# An antibody Fv against a Roadblock/LAMTOR2 domain

The surface this antibody covers combines two helices, neighboring strands with an exposed turn, and an acidic C-terminal tail. It belongs to a Roadblock/LAMTOR2 domain-containing protein from Kribbella.

Target sequence: MSAESFTPYIGDTATVRNLLDAKLRSITGVTGLLLAGADGRPVAHVLDPEQANAAAAVCAASVSLGQRLADFVGPGRLSELTVRSPDGYVLLYAVGDRHVLMIMTVASANIARIHLACRDLRQELTGETVPDPTEPD

Starting Fv: VH: EVKLQESGPSLVKPSQTLSLTCSVTGDSVEFTKSSWIRQFPGNRLEYMGFVAIEDKIAYNPSLKSRISITRDTSKNQYYLDLNSVTTEDTAVYYCANGLQKYWGQGTTVTVSS VL: DIELTQSPATLSVTPGNSVSISCRASQSVTASDGDNYLFWYQQKSHESPRLLIKYASELLSGIPSRFSGSGSGTDFTLSINSVETEDLAVYFCQQNYKRIATFGGGTKLEIK

Predicted complex (target, then binder):
Amino acid sequence: MSAESFTPYIGDTATVRNLLDAKLRSITGVTGLLLAGADGRPVAHVLDPEQANAAAAVCAASVSLGQRLADFVGPGRLSELTVRSPDGYVLLYAVGDRHVLMIMTVASANIARIHLACRDLRQELTGETVPDPTEPD
Amino acid sequence: EVKLQESGPSLVKPSQTLSLTCSVTGDSVEFTKSSWIRQFPGNRLEYMGFVAIEDKIAYNPSLKSRISITRDTSKNQYYLDLNSVTTEDTAVYYCANGLQKYWGQGTTVTVSS
Amino acid sequence: DIELTQSPATLSVTPGNSVSISCRASQSVTASDGDNYLFWYQQKSHESPRLLIKYASELLSGIPSRFSGSGSGTDFTLSINSVETEDLAVYFCQQNYKRIATFGGGTKLEIK
Repeated sequence: MSAESFTPYIGDTATVRNLLDAKLRSITGVTGLLLAGADGRPVAHVLDPEQANAAAAVCAASVSLGQRLADFVGPGRLSELTVRSPDGYVLLYAVGDRHVLMIMTVASANIARIHLACRDLRQELTGETVPDPTEPD
Repeated sequence: EVKLQESGPSLVKPSQTLSLTCSVTGDSVEFTKSSWIRQFPGNRLEYMGFVAIEDKIAYNPSLKSRISITRDTSKNQYYLDLNSVTTEDTAVYYCANGLQKYWGQGTTVTVSS
Repeated sequence: DIELTQSPATLSVTPGNSVSISCRASQSVTASDGDNYLFWYQQKSHESPRLLIKYASELLSGIPSRFSGSGSGTDFTLSINSVETEDLAVYFCQQNYKRIATFGGGTKLEIK
């Protein structure tokens, strides 16, 4: 029974897209999702396909710049970056060392609910917590 | 919708290597944390280690010299290898994903001569 | 290594009464973002553990509201309000603060 209930894994991006849909797309006000590598390549998205490559590159650059700013002013390792516009938010979450998650929302979106989903998703993907700065290895 | 299932031998002799497979559907072993956890007689749970996004790996220090966790993303499977087993390694072995919301049913492994 | 000490080890209760299970960590499991990386599991006989509560107090969907969690830092409590016979199980706390999680020793809930 159990061996026959498994299908061959054939698409890593399709499985990741379904995870993003299940965790984030159903939250009211979410209008776009992208998981990108730090190399600027899209891994999975629910965007216009022609825009995904440019969006991934911008997300990677934004997180890199955000990390440099955090290093400069001293708050430590970047975990998230928020871009607020009149029409909504673009939320960027660092995922591990080499990925970034982008979430696009309308202005009225429940940002707190999105933050909790992203906290869960970070744990589900990396197994890493936000380190206590006083905690030794 | 996420399903995990352990497979492998139920009996292993001391000093041999215990090798188990976890088959996963409904989630990606390439991107999500994939864990091994065991439960000893008497109910004590021990987190053994994981493999996660970006090939990140972490092992319980008590097992570090003996444990290897690997994966095959084309089959959506991940594996446990535990070397040089003793009778103290007799346990139910579980695979679990992410926040350990989804667990396999567990496979009982006995280490005996 | 973060050790988790659960108390009591065994708890006997009449259905309808309430119980509390304590989990004490050898060091804080509260991260710098304020979240408590303490999780509670239920394990019925011959079953895999079932996650009940994440982040100390967040009840998973589908878990009865008679379960609740509280605490921060090193001291945490699982409460079951008005215990039902189906709650017969062993309960474990788990920290996910460190990369390698640890579990408490478990609390066996028996029904009188």

Binder residues carry H: or L: for the heavy or light chain, and target residues have no prefix. Numbering is sequential along each chain, not by an antibody scheme. All structures and outcomes here are computed by a structure prediction model, not measured.

Initially, CDR-H1 lies against Thr15, Val16 and Val43, while CDR-H2 covers Leu125, Thr126 and the turn from Gly96 to His99. CDR-H3 rests on the last helix, and the light chain forms salt bridges with Arg119, Asp120 and Glu135.

## Round 1: H:Ala52 to Leu, H:Glu54 to Ser, L:Arg99 to Tyr

The calculation strongly disfavors this set. Originally, H:Ala52 sits against Thr126, H:Glu54 hydrogen-bonds to the backbone of Asp97, Arg98 and His99, and L:Arg99 grazes Gly127. The variant cannot be placed reliably, but leucine may be too bulky, or serine too short to reach the turn.

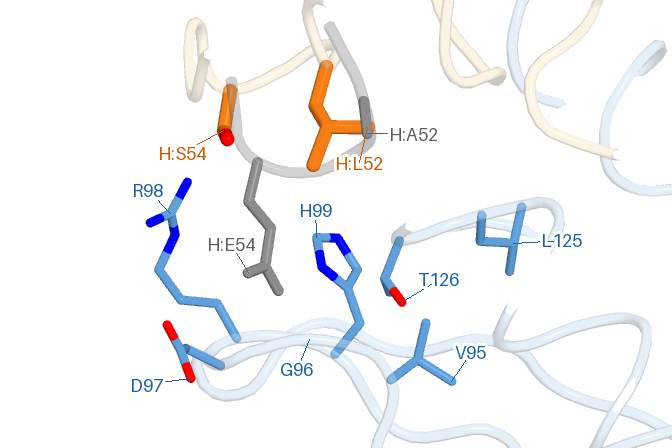
H:Glu54 to Ser and H:Ala52 to Leu, overlaid on the earlier pose near Asp97, His99 and Thr126, with old side chains gray, new ones orange and target residues blue. Throughout, dashed lines are the polar contacts of just the one model drawn; the description keeps to bonds found in a majority of the models.

## Round 2: H:Phe31 to Leu, H:Phe50 to Val, L:Asp33 to Asn

Predicted affinity decreases sharply. In the starting design, H:Phe31 covers nonpolar Val16 and Val43, H:Phe50 brushes Thr126, and L:Asp33 meets Val130. Removing two rings may cost hydrophobic packing, though no dependable pose emerges to show it.

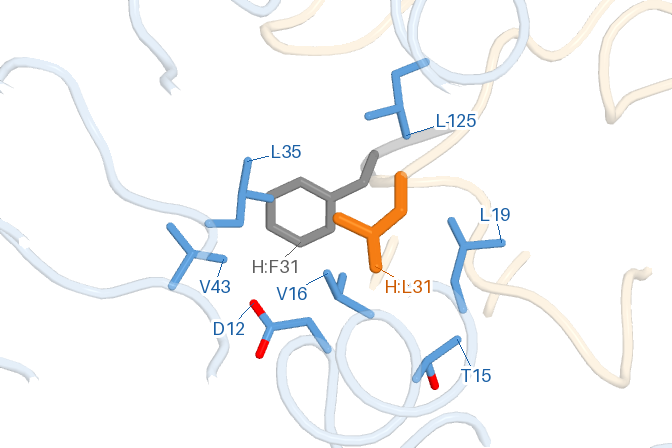
H:Phe31 to Leu, overlaid on the earlier pose near Val16 and Val43.

## Round 3: H:Phe31 to Leu, L:Tyr55 to Trp, L:Asn96 to Leu

The predicted effect is neutral, so the starting design stays. In a shifted pose, H:Leu31 keeps Val43 but trades Val16 for Thr15. L:Trp55 in CDR-L2 retains the contact with Arg119 and adds Gln123 and a hydrogen bond to Asp120, while L:Leu96 remains peripheral. Gains and losses may cancel.

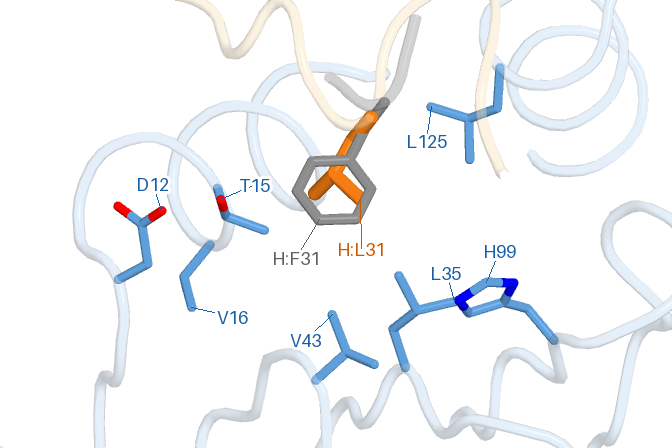
H:Phe31 to Leu beside Thr15, Val16 and Val43.

## Round 4: H:Glu54 to Asp, L:Tyr37 to Glu, L:Arg99 to Lys

These mutations are expected to hurt. The new contacts are too uncertain to read. Aspartate keeps the charge of H:Glu54 but may fall short of the turn, and glutamate replaces a ring lying against Gln123 and Thr129 with a charge near the acidic tail.

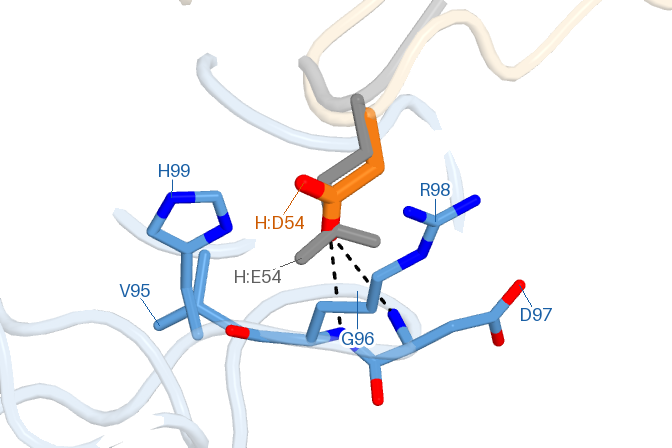
H:Glu54 to Asp beside Val95 through His99.

## Round 5: H:Thr32 to Val, L:Tyr55 to Trp, L:Asn96 to Arg

Predicted affinity increases, and all three mutations carry forward into the best design so far. Where tyrosine met only Arg119, the larger indole also reaches Gln123 and donates a hydrogen bond to Asp120. Neighboring L:Lys54 now presses against Asp120 too. The other two positions only skim the target, before and after. Tryptophan is a plausible contributor, but it makes the same contacts in round 3 without a net gain, so credit belongs to the set.

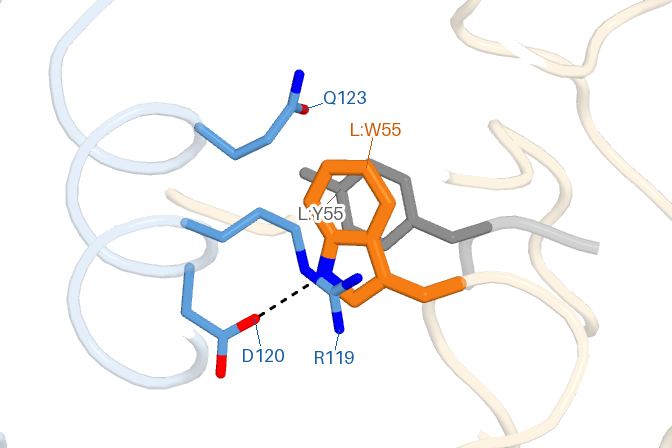
L:Tyr55 to Trp beside Arg119, Asp120 and Gln123.

## Round 6: H:Gly26 to Glu, H:Asp55 to Glu, L:Trp55 to Phe

Relative to the round 5 design, the predicted effect is negative. Phenylalanine lacks the indole NH and holds none of tryptophan's contacts, which may explain the loss. Neither new glutamate finds a lasting partner, and the faint contact of H:Gly26 with Thr15 disappears.

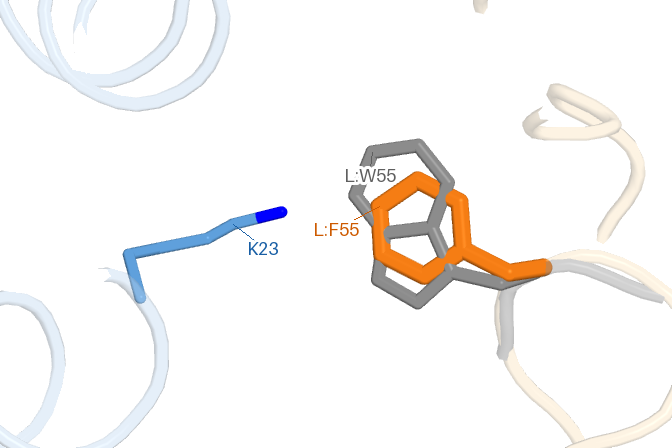
L:Trp55 to Phe near Lys23, with the old binder overlaid on the new pose.

## Round 7: H:Ser28 to Gly, H:Lys33 to Leu

This CDR-H1 pair is predicted to be harmful. Glycine gives up serine's contact with Thr15 and may loosen the loop. Leucine keeps the main-chain hydrogen bond to Glu124 but loses lysine's packing against Thr126.

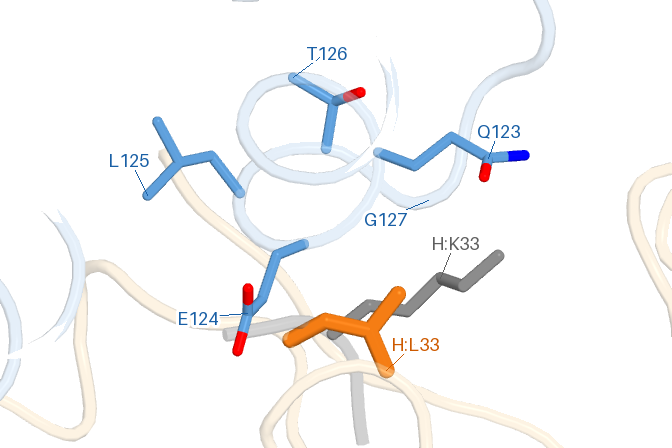
H:Lys33 to Leu beside Glu124 and Thr126.

## Round 8: H:Lys33 to Val, H:Leu99 to Arg

The pair is disfavored by the calculation. Valine preserves both the bond to Glu124 and the contact with Thr126. In CDR-H3, arginine keeps Gln123 and Glu124 but loses Asp120, forming no salt bridge with either acid. Light-chain packing against Arg119 and Asp120 also goes, suggesting a poorer fit along the helix.

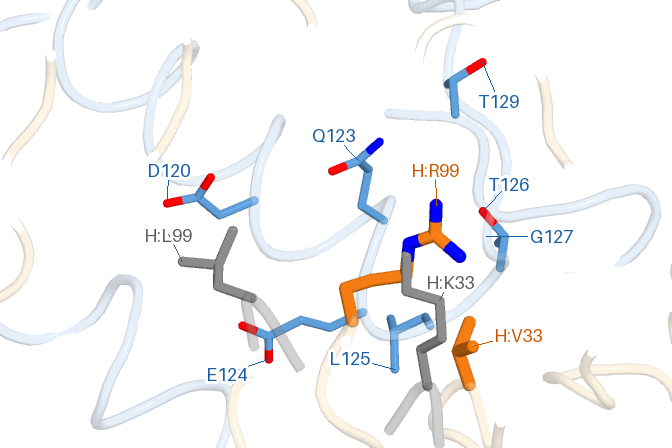
H:Lys33 to Val and H:Leu99 to Arg beside Asp120, Glu124 and Thr126.

## Round 9: H:Ser28 to Thr, H:Asp55 to Gly

Predicted affinity falls steeply. H:Ser28 normally rests on Thr15, whereas H:Asp55 has no stable partner, and the variant has no trustworthy pose. A branched threonine might crowd the first helix, or glycine might alter CDR-H2 next to H:Glu54.

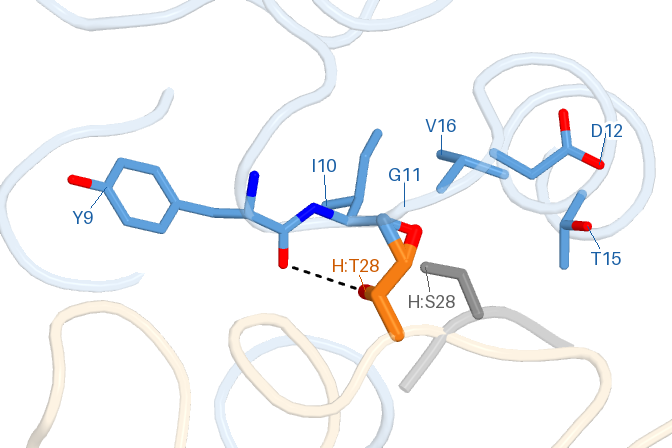
H:Ser28 to Thr beside Tyr9, Asp12 and Thr15.

## Round 10: H:Phe50 to Val, H:Leu99 to Ile, L:Tyr97 to Arg

This combination is expected to hurt badly. The binder shifts, H:Val50 loses the ring's contact with Gly127, and H:Ile99 keeps Glu124 but lets go of Asp120 and Gln123. L:Arg97 exchanges packing against Val130 for salt bridges with Asp132 and Glu135. Ion pairs on a probably flexible tail may be poor compensation for lost packing.

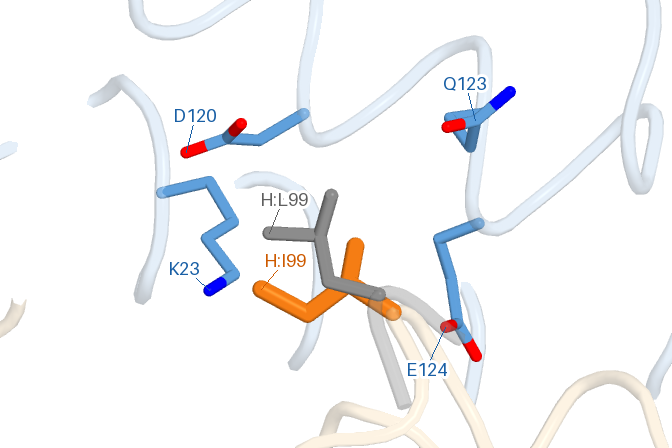
H:Leu99 to Ile beside Asp120, Gln123 and Glu124.

## Round 11: H:Glu30 to Arg, L:Lys98 to Asn

The calculation favors this pair, and both mutations join the best design so far. H:Glu30 has no consistent partner, but arginine lies against Asp12 and forms a salt bridge with it. Nearby, H:Ser28 gains a hydrogen bond to Tyr9. In CDR-L3, a lysine that by now only grazes Thr129 gives way to an asparagine that hydrogen-bonds to Asp132. Each new side chain suits a target carboxylate, so either or both may contribute.

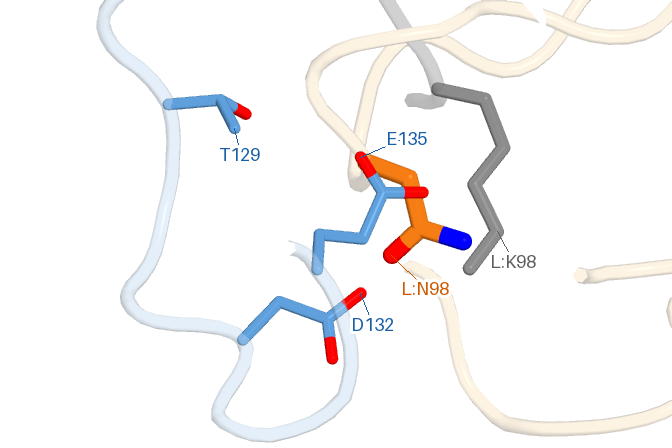
L:Lys98 to Asn beside Thr129, Asp132 and Glu135.

## Round 12: H:Asp27 to His, H:Ser28 to Asn, L:Tyr37 to His

Against the round 11 design, the predicted effect is strongly negative. H:His27 stays marginal, H:Asn28 keeps serine's hydrogen bond to Asp12 but loses the one to Tyr9, and L:His37 reaches Thr129 but no longer Val130. H:Arg30 and H:Asn76 also lose packing against Asp12 and Tyr9, respectively. Two separate patches thus seem to loosen together.

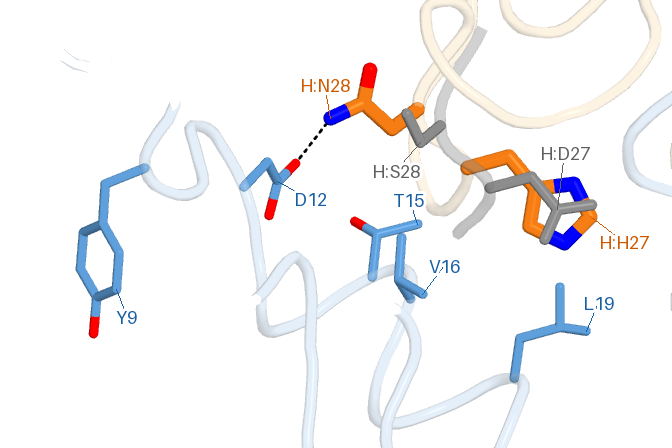
H:Ser28 to Asn and H:Asp27 to His beside Tyr9, Asp12 and Thr15.

## Round 13: H:Arg30 to Phe, L:Tyr37 to Asn, L:Tyr97 to Trp

The set is predicted to be very harmful. Phenylalanine cannot pair with the charge of Asp12 and settles against Tyr9, while H:Ser28 loses its hydrogen bonds in the altered pose. Both light-chain positions leave Val130, with L:Asn37 retaining Thr129 and L:Trp97 moving to Pro133. Polar and nonpolar losses probably add up.

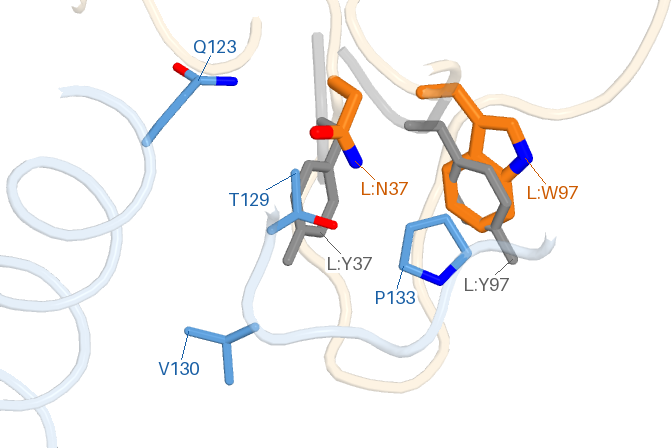
L:Tyr97 to Trp and L:Tyr37 to Asn beside Thr129, Val130 and Pro133.

## Round 14: L:Lys54 to Val, L:Ile100 to Val

Predicted affinity decreases greatly. Framework residue L:Lys54 forms a salt bridge with Asp120 that valine cannot make, whereas L:Ile100 hardly reaches Glu135. The lost charge is the likelier cause, although the model cannot position this variant with confidence.

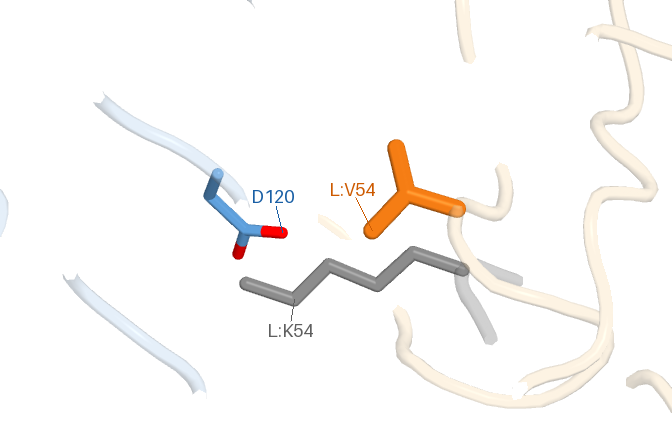
L:Lys54 to Val beside Asp120.

## Round 15: H:Ser28 to Arg, H:Gly98 to Asp

These mutations are heavily disfavored by the calculation. No reliable complex results, leaving only the old contacts as clues. Arginine may not fit where serine bonds to Tyr9 and Asp12, and aspartate adds bulk and negative charge where glycine skirts Glu124.

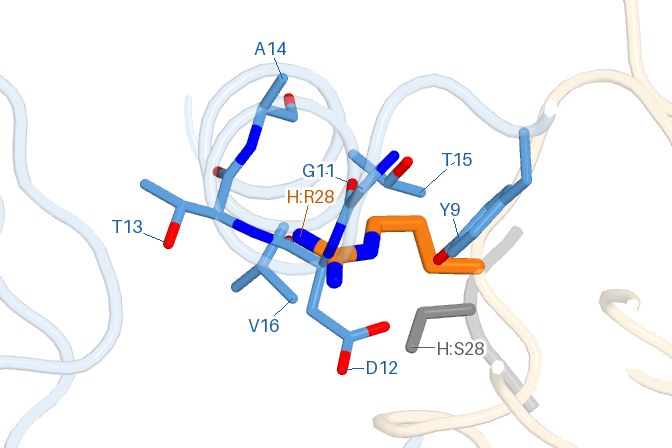
H:Ser28 to Arg, overlaid on the earlier pose near Tyr9, Asp12 and Thr15.

## Round 16: H:Phe31 to Arg, H:Phe50 to Trp, H:Lys56 to Met

The predicted effect is large and negative. Arginine abandons the ring's seat on Asp12, Val16 and Val43, plausibly because a charge suits the valines poorly. H:Trp50 meets Glu128 instead of Gly127, and H:Met56 touches Arg98 but forfeits the salt bridge with Asp97. The binder moves, and H:Ser28 and H:Arg30 lose contacts too.

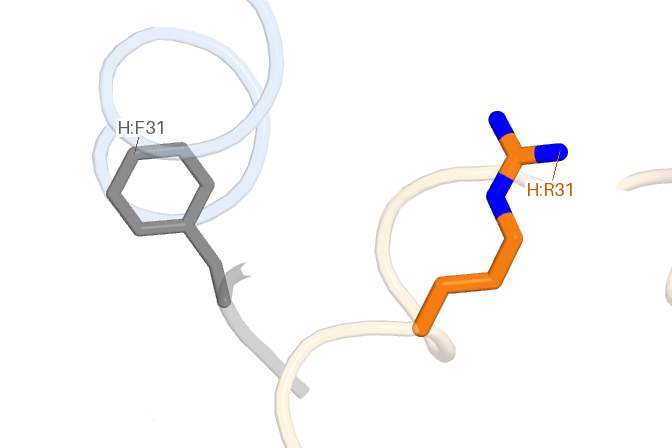
H:Phe31 to Arg, with the old binder overlaid on the new pose and no target residue close enough to draw.

## The resulting design

The best design overall comes from round 11 and carries H:Glu30 to Arg, H:Thr32 to Val, L:Tyr55 to Trp, L:Asn96 to Arg and L:Lys98 to Asn. The calculation favors it far above the start, with moderate confidence in its interface.

Final Fv: VH: EVKLQESGPSLVKPSQTLSLTCSVTGDSVRFVKSSWIRQFPGNRLEYMGFVAIEDKIAYNPSLKSRISITRDTSKNQYYLDLNSVTTEDTAVYYCANGLQKYWGQGTTVTVSS VL: DIELTQSPATLSVTPGNSVSISCRASQSVTASDGDNYLFWYQQKSHESPRLLIKWASELLSGIPSRFSGSGSGTDFTLSINSVETEDLAVYFCQQRYNRIATFGGGTKLEIK

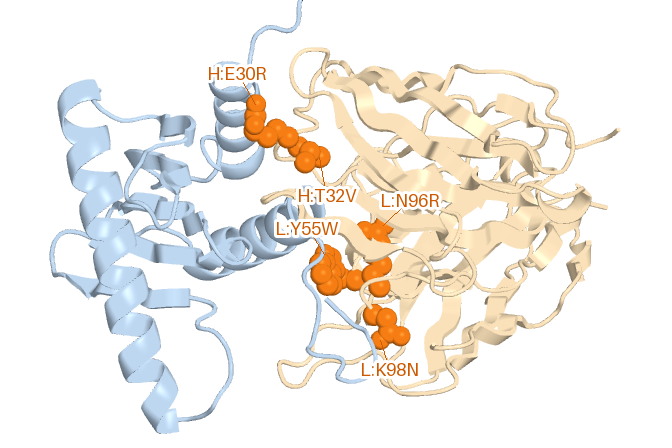
The final complex, with the target pale blue, the binder pale orange and the mutated side chains as orange spheres.

## What this target wants from a binder

Because every round combines mutations, preferences at single positions are inferences. Around the first helix, the predictions favor a small hydroxyl side chain at H:28, a positive charge at H:30 for Asp12, and a hydrophobic group at H:31 for Val16 and Val43. At the turn, they favor keeping the reach of H:Glu54 and the charge of H:Lys56.

Along the last helix, the favored design holds Glu124 and Leu125 through the backbones of H:Lys33 and H:Ile53, with H:Leu99 packed alongside. L:Asp35 and L:Glu58 pair with Arg119, while L:Lys54 and L:Trp55 offer Asp120 a charge and a hydrogen-bond donor. On the tail, L:Tyr37 and L:Tyr97 cover Val130, and L:Asn98 bonds to Asp132.

The predictions argue against shortening H:Glu54, shrinking L:Tyr37, replacing H:Ser28 or H:Leu99, and sacrificing packing for salt bridges to the tail. Even conservative substitutions deserve caution where side-chain length and shape appear to set the fit.